A tryptophan sits on a helix of this target, a transcription activator effector-binding protein (or possibly one domain of it) from the Terrabacteria group, with strands and loops nearby. The binder is a helical minibinder of 64 residues. All structures and outcomes here are computed, and none has been checked by experiment.

Target sequence: MNIEKCIVDSFIVIGKEGSTKDGDGFIEKLWDDANSHFNEVSHLAKKDDNGNLLGIWGVMSDFSHSFNPWENDFSQGLYLAGVECLDGSEAPLGWTKWVVPGYEYIYVENENNDTFQNVIKYLQENNITLAGAVHDFNCPETGKGYMFFPIRRLSN

Starting binder: MIFDFLLAQLEESGKEEAKKEFKKEVEKRLKEFKKKGGNSIQRERRYVQLMNSLIALFSKLKKK

Predicted structure:
Amino acid sequence: MNIEKCIVDSFIVIGKEGSTKDGDGFIEKLWDDANSHFNEVSHLAKKDDNGNLLGIWGVMSDFSHSFNPWENDFSQGLYLAGVECLDGSEAPLGWTKWVVPGYEYIYVENENNDTFQNVIKYLQENNITLAGAVHDFNCPETGKGYMFFPIRRLSN
Amino acid sequence: MIFDFLLAQLEESGKEEAKKEFKKEVEKRLKEFKKKGGNSIQRERRYVQLMNSLIALFSKLKKK
């Protein structure tokens, strides 16, 4: 497991918001909804010089939209299935905009179903407290997915 | 849909065989995923892994 560090300034994600209270399979349903209607927001999505989406994000927050980690052993909270968008973007009807705070992260490639727990164990062993909710990140250009673990909130 | 955006990108690049293969594989893997059971936590993580695998396939097919 290769642990990397980076600093990411605040950024916009527009997506379909749901909750662990919505029932089994809610994340799949959010992605199905976002995928089926993506043309409604594709013009807002940040793209690289080759026209690839810059980032596909599964952003997480506590129920108060304060970006605190999921509660009850990471089992309860909010999820936004979306894409990273241009500065100043606003969500059209049926979509939700989250402004993700700036953080310092550790991030790892999402290799298997144990990756999350392995990183949580690493943080505990090194006395690092999560500064915010963990996010899933996918990069279409490279074909790689990552988990981003906030370890320090910027400018707050 | 985000896969439709990726399909259009293959089409605009003149990669018609890659577009056909990607579309077929997306449909196949989603169908297979919907057949599998499991508890909600395992299913949520499996869906994210499915998304990762399809994005990886796109990246590979685009580079051919």
């Amino acid at each position: 497991m290769n642990i990397e560090k980076c600093i990411v300034d605040s950024f916009i994600v527009i997506g379909k918001e749901g909750s662990t209270k919505d029932g089994d399979g809610f994340i799949e349903k959010l992605w199905d909804d976002a995928n089926s209607h993506f043309n409604e927001v594709s013009h807002l999505a940040k793209k690289d010089d080759n026209g690839n989406l810059l980032g596909i994000w599964g952003v997480m927050s506590d129920f108060s939209h304060s970006f605190n980690p999921w509660e009850n052993d990471f089992s309860q909270g909010l999820y936004l299935a979306g894409v990273e968008c241009l500065d100043g973007s606003e969500a059209p009807l049926g979509w939700t905009k989250w402004v993700v705070p700036g953080y310092e992260y550790i991030y790892v490639e999402n290799e298997n179903n144990d990756t999350f727990q392995n990183v949580i164990k690493y943080l505990q062993e090194n006395n690092i407290t999560l500064a915010g909710a963990v996010h899933d990140f996918n990069c279409p250009e490279t074909g790689k997915g990552y988990m981003f673990f906030p370890i320090r909130r910027l400018s707050n | 849909m985000i896969f439709d955006f990726l399909l259009a990108q293959l089409e605009e690049s003149g990669k018609e065989e890659a577009k056909k293969e990607f579309k077929k594989e997306v449909e196949k893997r989603l169908k297979e995923f919907k057949k599998k059971g499991g508890n909600s936590i395992q299913r949520e993580r499996r869906y994210v892994q499915l998304m990762n695998s399809l994005i990886a396939l796109f990246s590979k097919l685009k580079k051919k």

Each variant puts mutations into the template, meaning the best binder so far. The starting template cannot be placed on the target with confidence.

The first variant combines K34Q in the binder's second helix with E44Q in its third, removing two charges whose partners are unknown. It comes out behind in the prediction. Its placement is still uncertain, so no contact explains the loss.

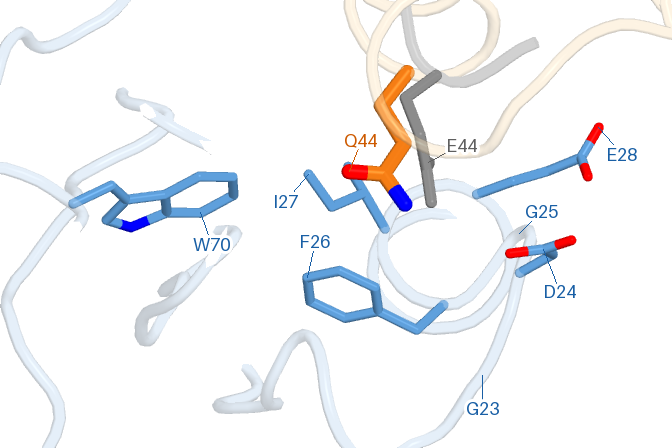
E44Q near the target's Gly25, Phe26, Ile27 and Glu28, with the old side chain gray, the new one orange and target residues blue. Throughout, dashed lines are the polar contacts of just the one model drawn; a bond that most other predictions lack is treated as absent in the text.

At the same positions, K34E reverses a charge and E44D shortens an acidic side chain. The two designs are about level by the score. The binder remains unsettled, and the template stays.

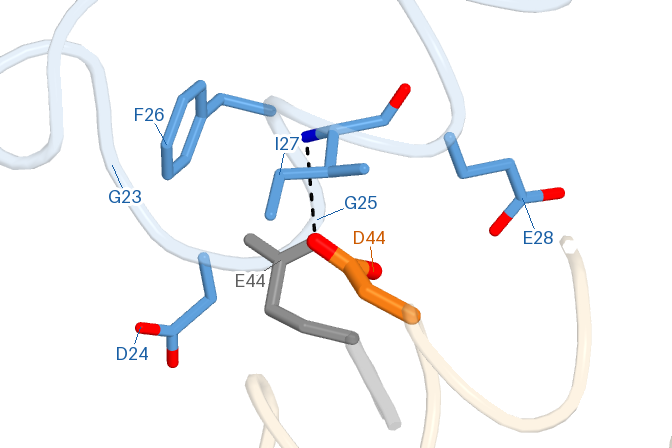
E44D beside the target's Gly25, Phe26, Ile27 and Glu28.

R45H trades a long, positive side chain on the third helix, also without known contacts, for a short, mostly neutral ring. This variant is expected to be a weaker binder. With no reliable pose, the cause is unclear.

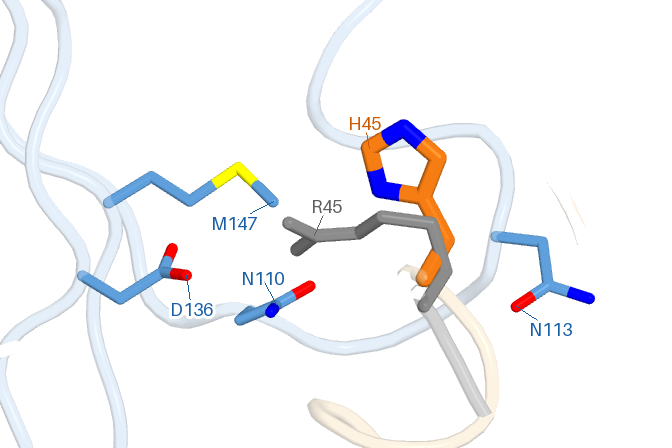
R45H with the target's Asn110, Asn113, Asp136 and Met147.

Y47F removes the hydroxyl from the binder's Tyr47, another third-helix residue with no established partner. The modelled interaction gets stronger, and this becomes the template. The binder now has a credible pose, with Phe47 against the target's Ile27, Glu28 and Trp31. An aromatic ring plausibly suits that surface, though the contacts do not say why phenylalanine beats tyrosine here.

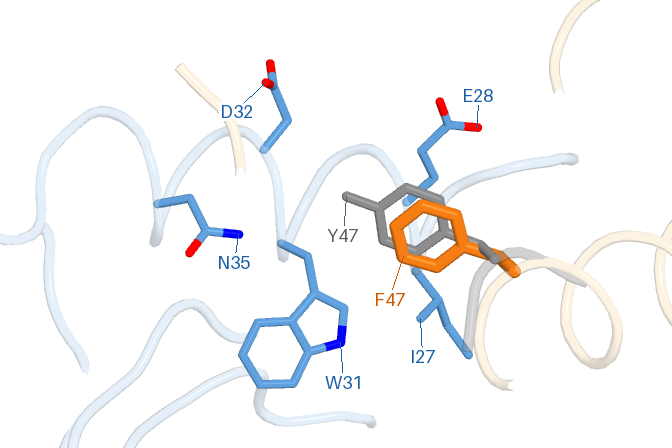
Y47F next to the target's Ile27, Glu28 and Trp31.

Next come F3L and E44R. The binder's Phe3, in its opening loop, makes a backbone hydrogen bond to the target's Asn35, while Glu44 hydrogen-bonds to the target's backbone from Gly25 to Ile27. The variant is far inferior by the score and has no dependable pose. Backbone NH groups at the start of a helix welcome a carboxylate, so arginine may be a poor match, but F3L could contribute too.

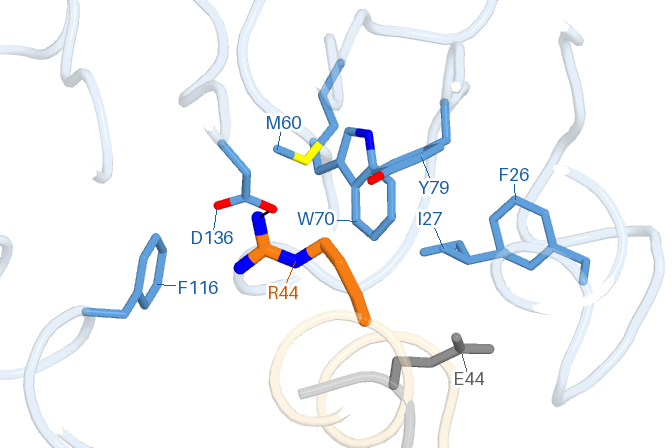
E44R among the target's Phe26, Ile27, Trp70 and Tyr79.

E44T shortens that same hydrogen-bonding side chain, and R46I replaces an arginine that only grazes the target's Asn113. The prediction puts this pair behind the template. The pose is again uncertain, perhaps because threonine cannot reach the backbone that glutamate held, although neither mutation is tested alone.

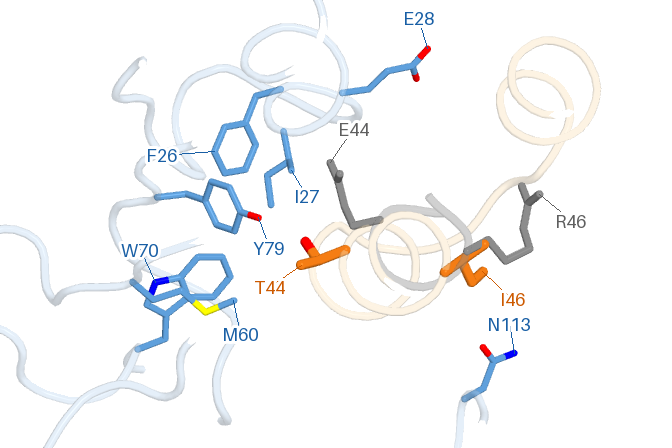
E44T and R46I with the target's Phe26, Ile27, Glu28 and Asn113.

Q9H and Q49F replace two glutamines. Gln9, on the binder's first helix, hydrogen-bonds to the target's Gly51 and Asn52, and Gln49, on the third, to its Asn110 and Asn112. A weaker binder is expected. No clear placement survives, and either ring might fit its loop poorly.

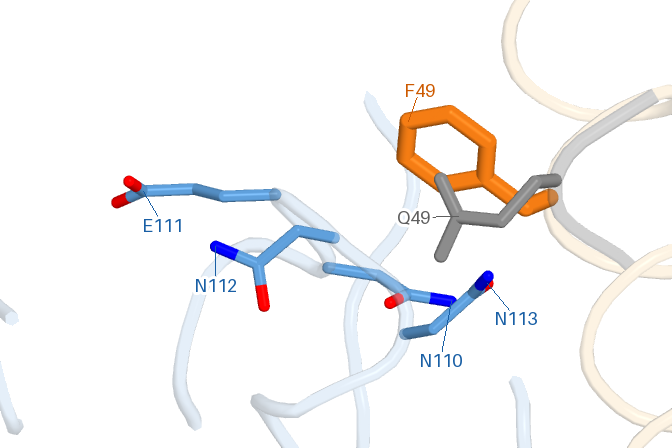
Q49F by the target's loop from Asn110 to Asn113.

Q49L, on its own, swaps the glutamine bonded to Asn110 and Asn112 for a nonpolar side chain of similar size. The modelled interaction becomes much stronger, and the mutation is kept. Leu49 rests against the target's Asn110, Asn112 and Asn113, and the binder's Ile55 gains contact with the target's Pro140. Exposed hydrogen bonds compete with water, so a snug fit may be worth more here, even against a polar loop.

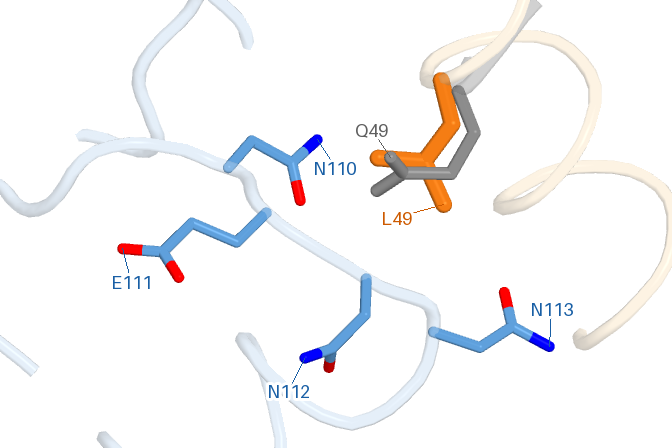
Q49L alongside the target's Asn110, Asn112 and Asn113.

L49F enlarges that leucine, together with K34Q at a lysine that just brushes the target's Glu28. This variant falls far behind in the prediction and cannot be placed reliably. Phenylalanine may be too bulky for the loop, but K34Q has also appeared in a losing pair, so the blame stays open.

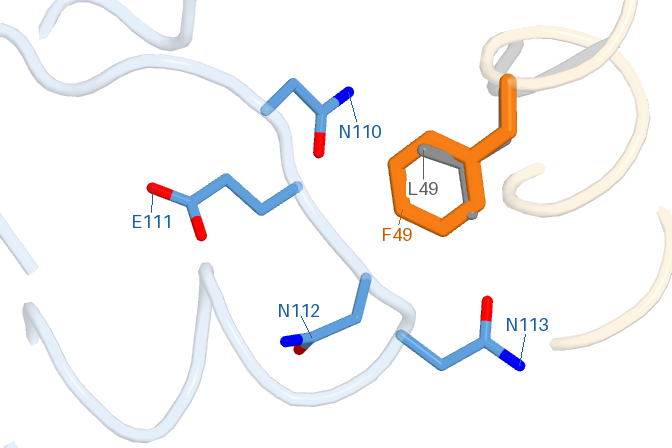
L49F facing the target's Asn110, Asn112 and Asn113.

R45I and F58V shrink two third-helix residues, Arg45 lying against the target's Phe116 and Phe58 against its Pro140. The result is expected to bind much more weakly, and its pose is in doubt. Both replacements are short and branch close to the backbone, which could cost reach as well as helix stability.

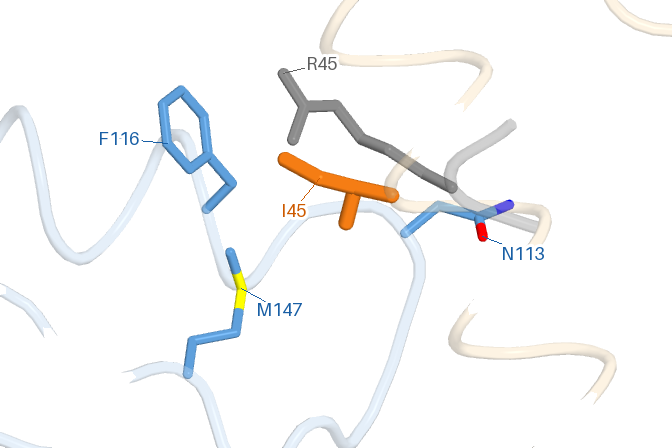
R45I near the target's Asn113, Phe116 and Met147.

F3I and F47I remove two rings from the binder. Phe3 hardly reaches the target's Asn35, whereas Phe47 leans on its Glu28 and Trp31. By the score, the variant is greatly inferior. The binder loses its defined position, possibly because isoleucine offers the tryptophan no flat face, though F3I may share responsibility.

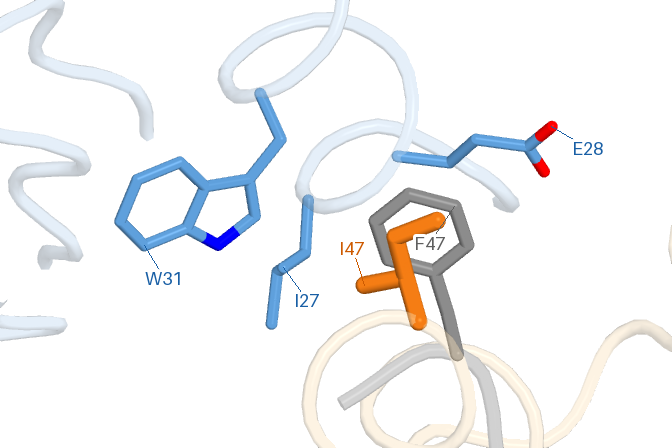
F47I with the target's Ile27, Glu28 and Trp31.

V48I adds one carbon to the binder's Val48, which touches the target's Asp136. The modelled interaction is essentially unchanged, and the template keeps valine. Ile48 meets the same aspartate, suggesting room for either side chain.

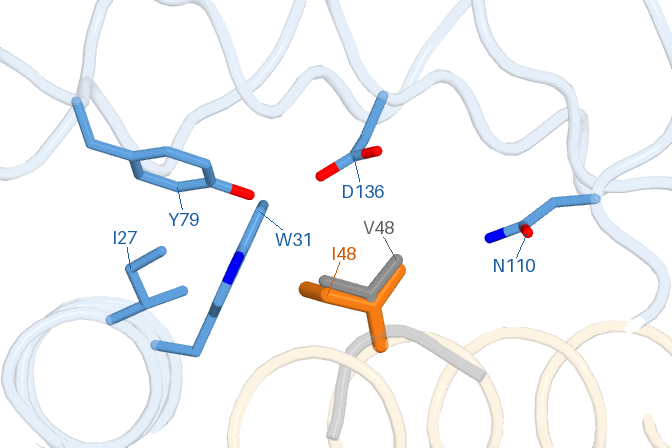
V48I amid the target's Trp31, Tyr79, Asn110 and Asp136.

Q9M and I55V follow. The binder's Gln9 hydrogen-bonds to the backbone of the target's Gly51, and Ile55 contacts its Asn138 and Pro140. The pair comes out ahead in the prediction, and both enter the template. Met9 now lies across the target's Asn52, Leu53 and Pro140, while Val55 meets Asn138 and Gly143. The binder's Phe5 also gains the target's Trp31. Flexible methionine may cover nonpolar surface that the smaller valine leaves free, but their contributions cannot be separated.

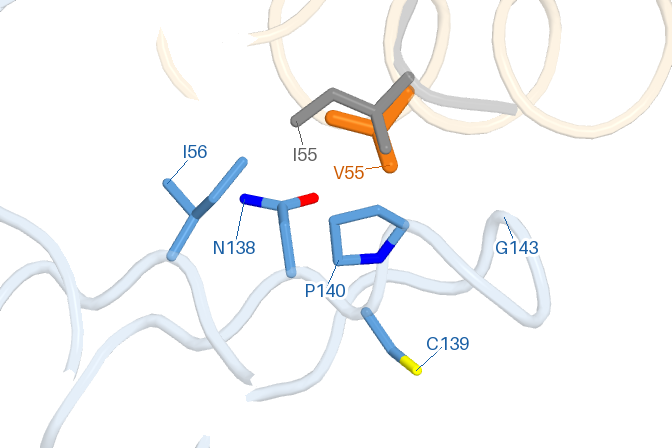
I55V beside the target's Asn138, Pro140 and Gly143.

F3L returns, this time with K62M. The binder's Phe3 only skims the target's Asn35, while Lys62, near the end of the third helix, hydrogen-bonds to its Asn52 and the backbone of Asn50. The modelled interaction gets much weaker. Met62 finds no lasting partner, as might be expected without lysine's amino group. Leu3 still skims Asn35, but contacts around it rearrange, so either mutation could be responsible.

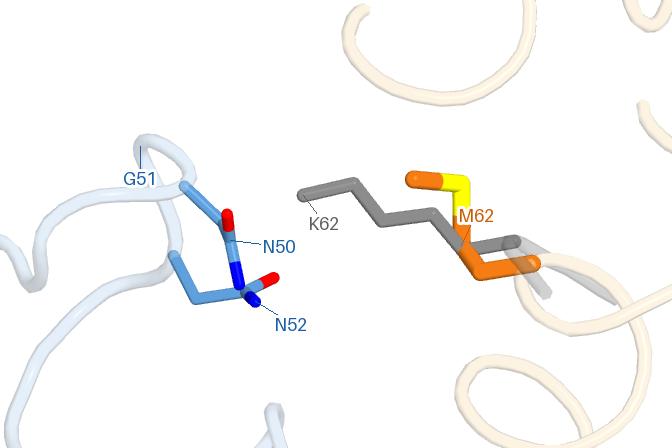
K62M by the target's Asn50, Gly51 and Asn52.

F47Y restores the hydroxyl on the ring touching the target's Glu28 and Trp31, and V48I again extends the valine at its Asp136. This variant is superior by the score and becomes the template. Both residues keep their partners, and the binder's Glu44 regains a hydrogen bond to the target's Glu28 backbone. V48I alone made little difference earlier, which hints at tyrosine, but the template has since changed. The choice between the two rings seems to depend on context.

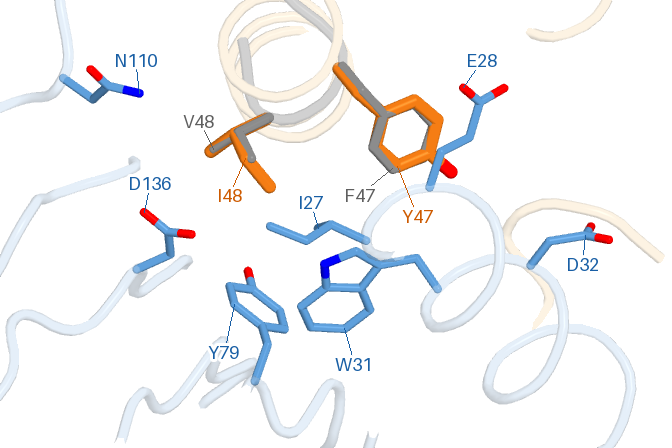
F47Y and V48I with the target's Glu28, Trp31 and Asp136.

I2P and F5M alter the start of the binder. Ile2 makes only glancing contact with the target's Asp32, whereas Phe5, on the first helix, nestles among its Trp31, Ala34, Asn35, Phe38, Leu53, Ile56 and Val83. The variant is expected to be a stronger binder, and both mutations are kept. Pro2 has no steady partner. Met5 gives up Trp31 and Ala34 but holds the rest, and the binder's Ser59 gains a hydrogen bond to the target's Pro140 backbone. Methionine may fit the pocket more easily, or proline may steady the chain.

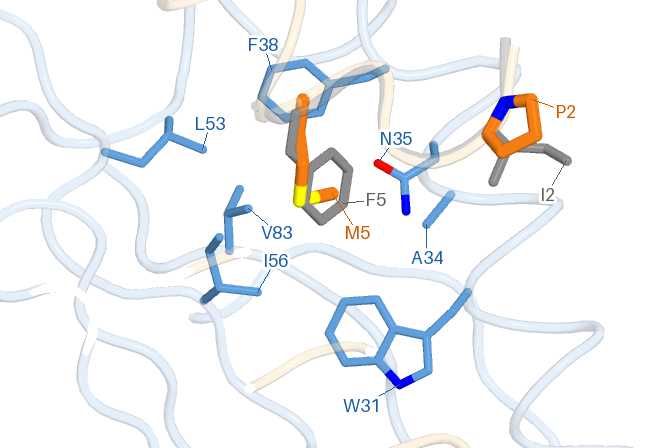
F5M and I2P with the target's Trp31, Asn35, Phe38, Leu53, Ile56 and Val83.

That last variant is the best overall, far ahead of the start in the prediction and with a confidently modelled interface. It carries I2P, F5M, Q9M, V48I, Q49L and I55V, with position 47 back at tyrosine.

Final binder: MPFDMLLAMLEESGKEEAKKEFKKEVEKRLKEFKKKGGNSIQRERRYILLMNSLVALFSKLKKK

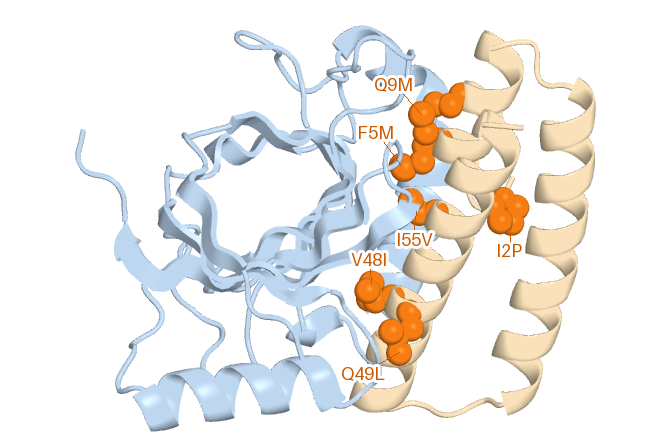
The final complex, with the target pale blue, the binder pale orange and side chains that differ from the start as orange spheres.

For this target, the predictions favor nonpolar packing from the binder's first and third helices. That means methionine at position 5 in the pocket around the target's Phe38, methionine at 9 by Leu53, an aromatic ring at 47 against Trp31, and leucine at 49 on the Asn110 loop. Position 48 takes valine or isoleucine, while the binder's Val55 and Phe58 cover the target's Asn138 and Pro140.

Polar residues complete the modelled interface. The binder's Glu44 bonds to the target's backbone from Phe26 to Glu28, and its Arg43 forms a salt bridge with Glu28. Its Asn52 bonds to the target's Asn110 and Asn138, and its Lys62 to the target's Asn50 and Asn52.

The predictions disfavor histidine at binder position 45. On the less certain evidence of paired mutations, they also discourage losing the acid at 44 or the lysine at 62, putting a ring at 49, and removing the rings at 3, 47 or 58.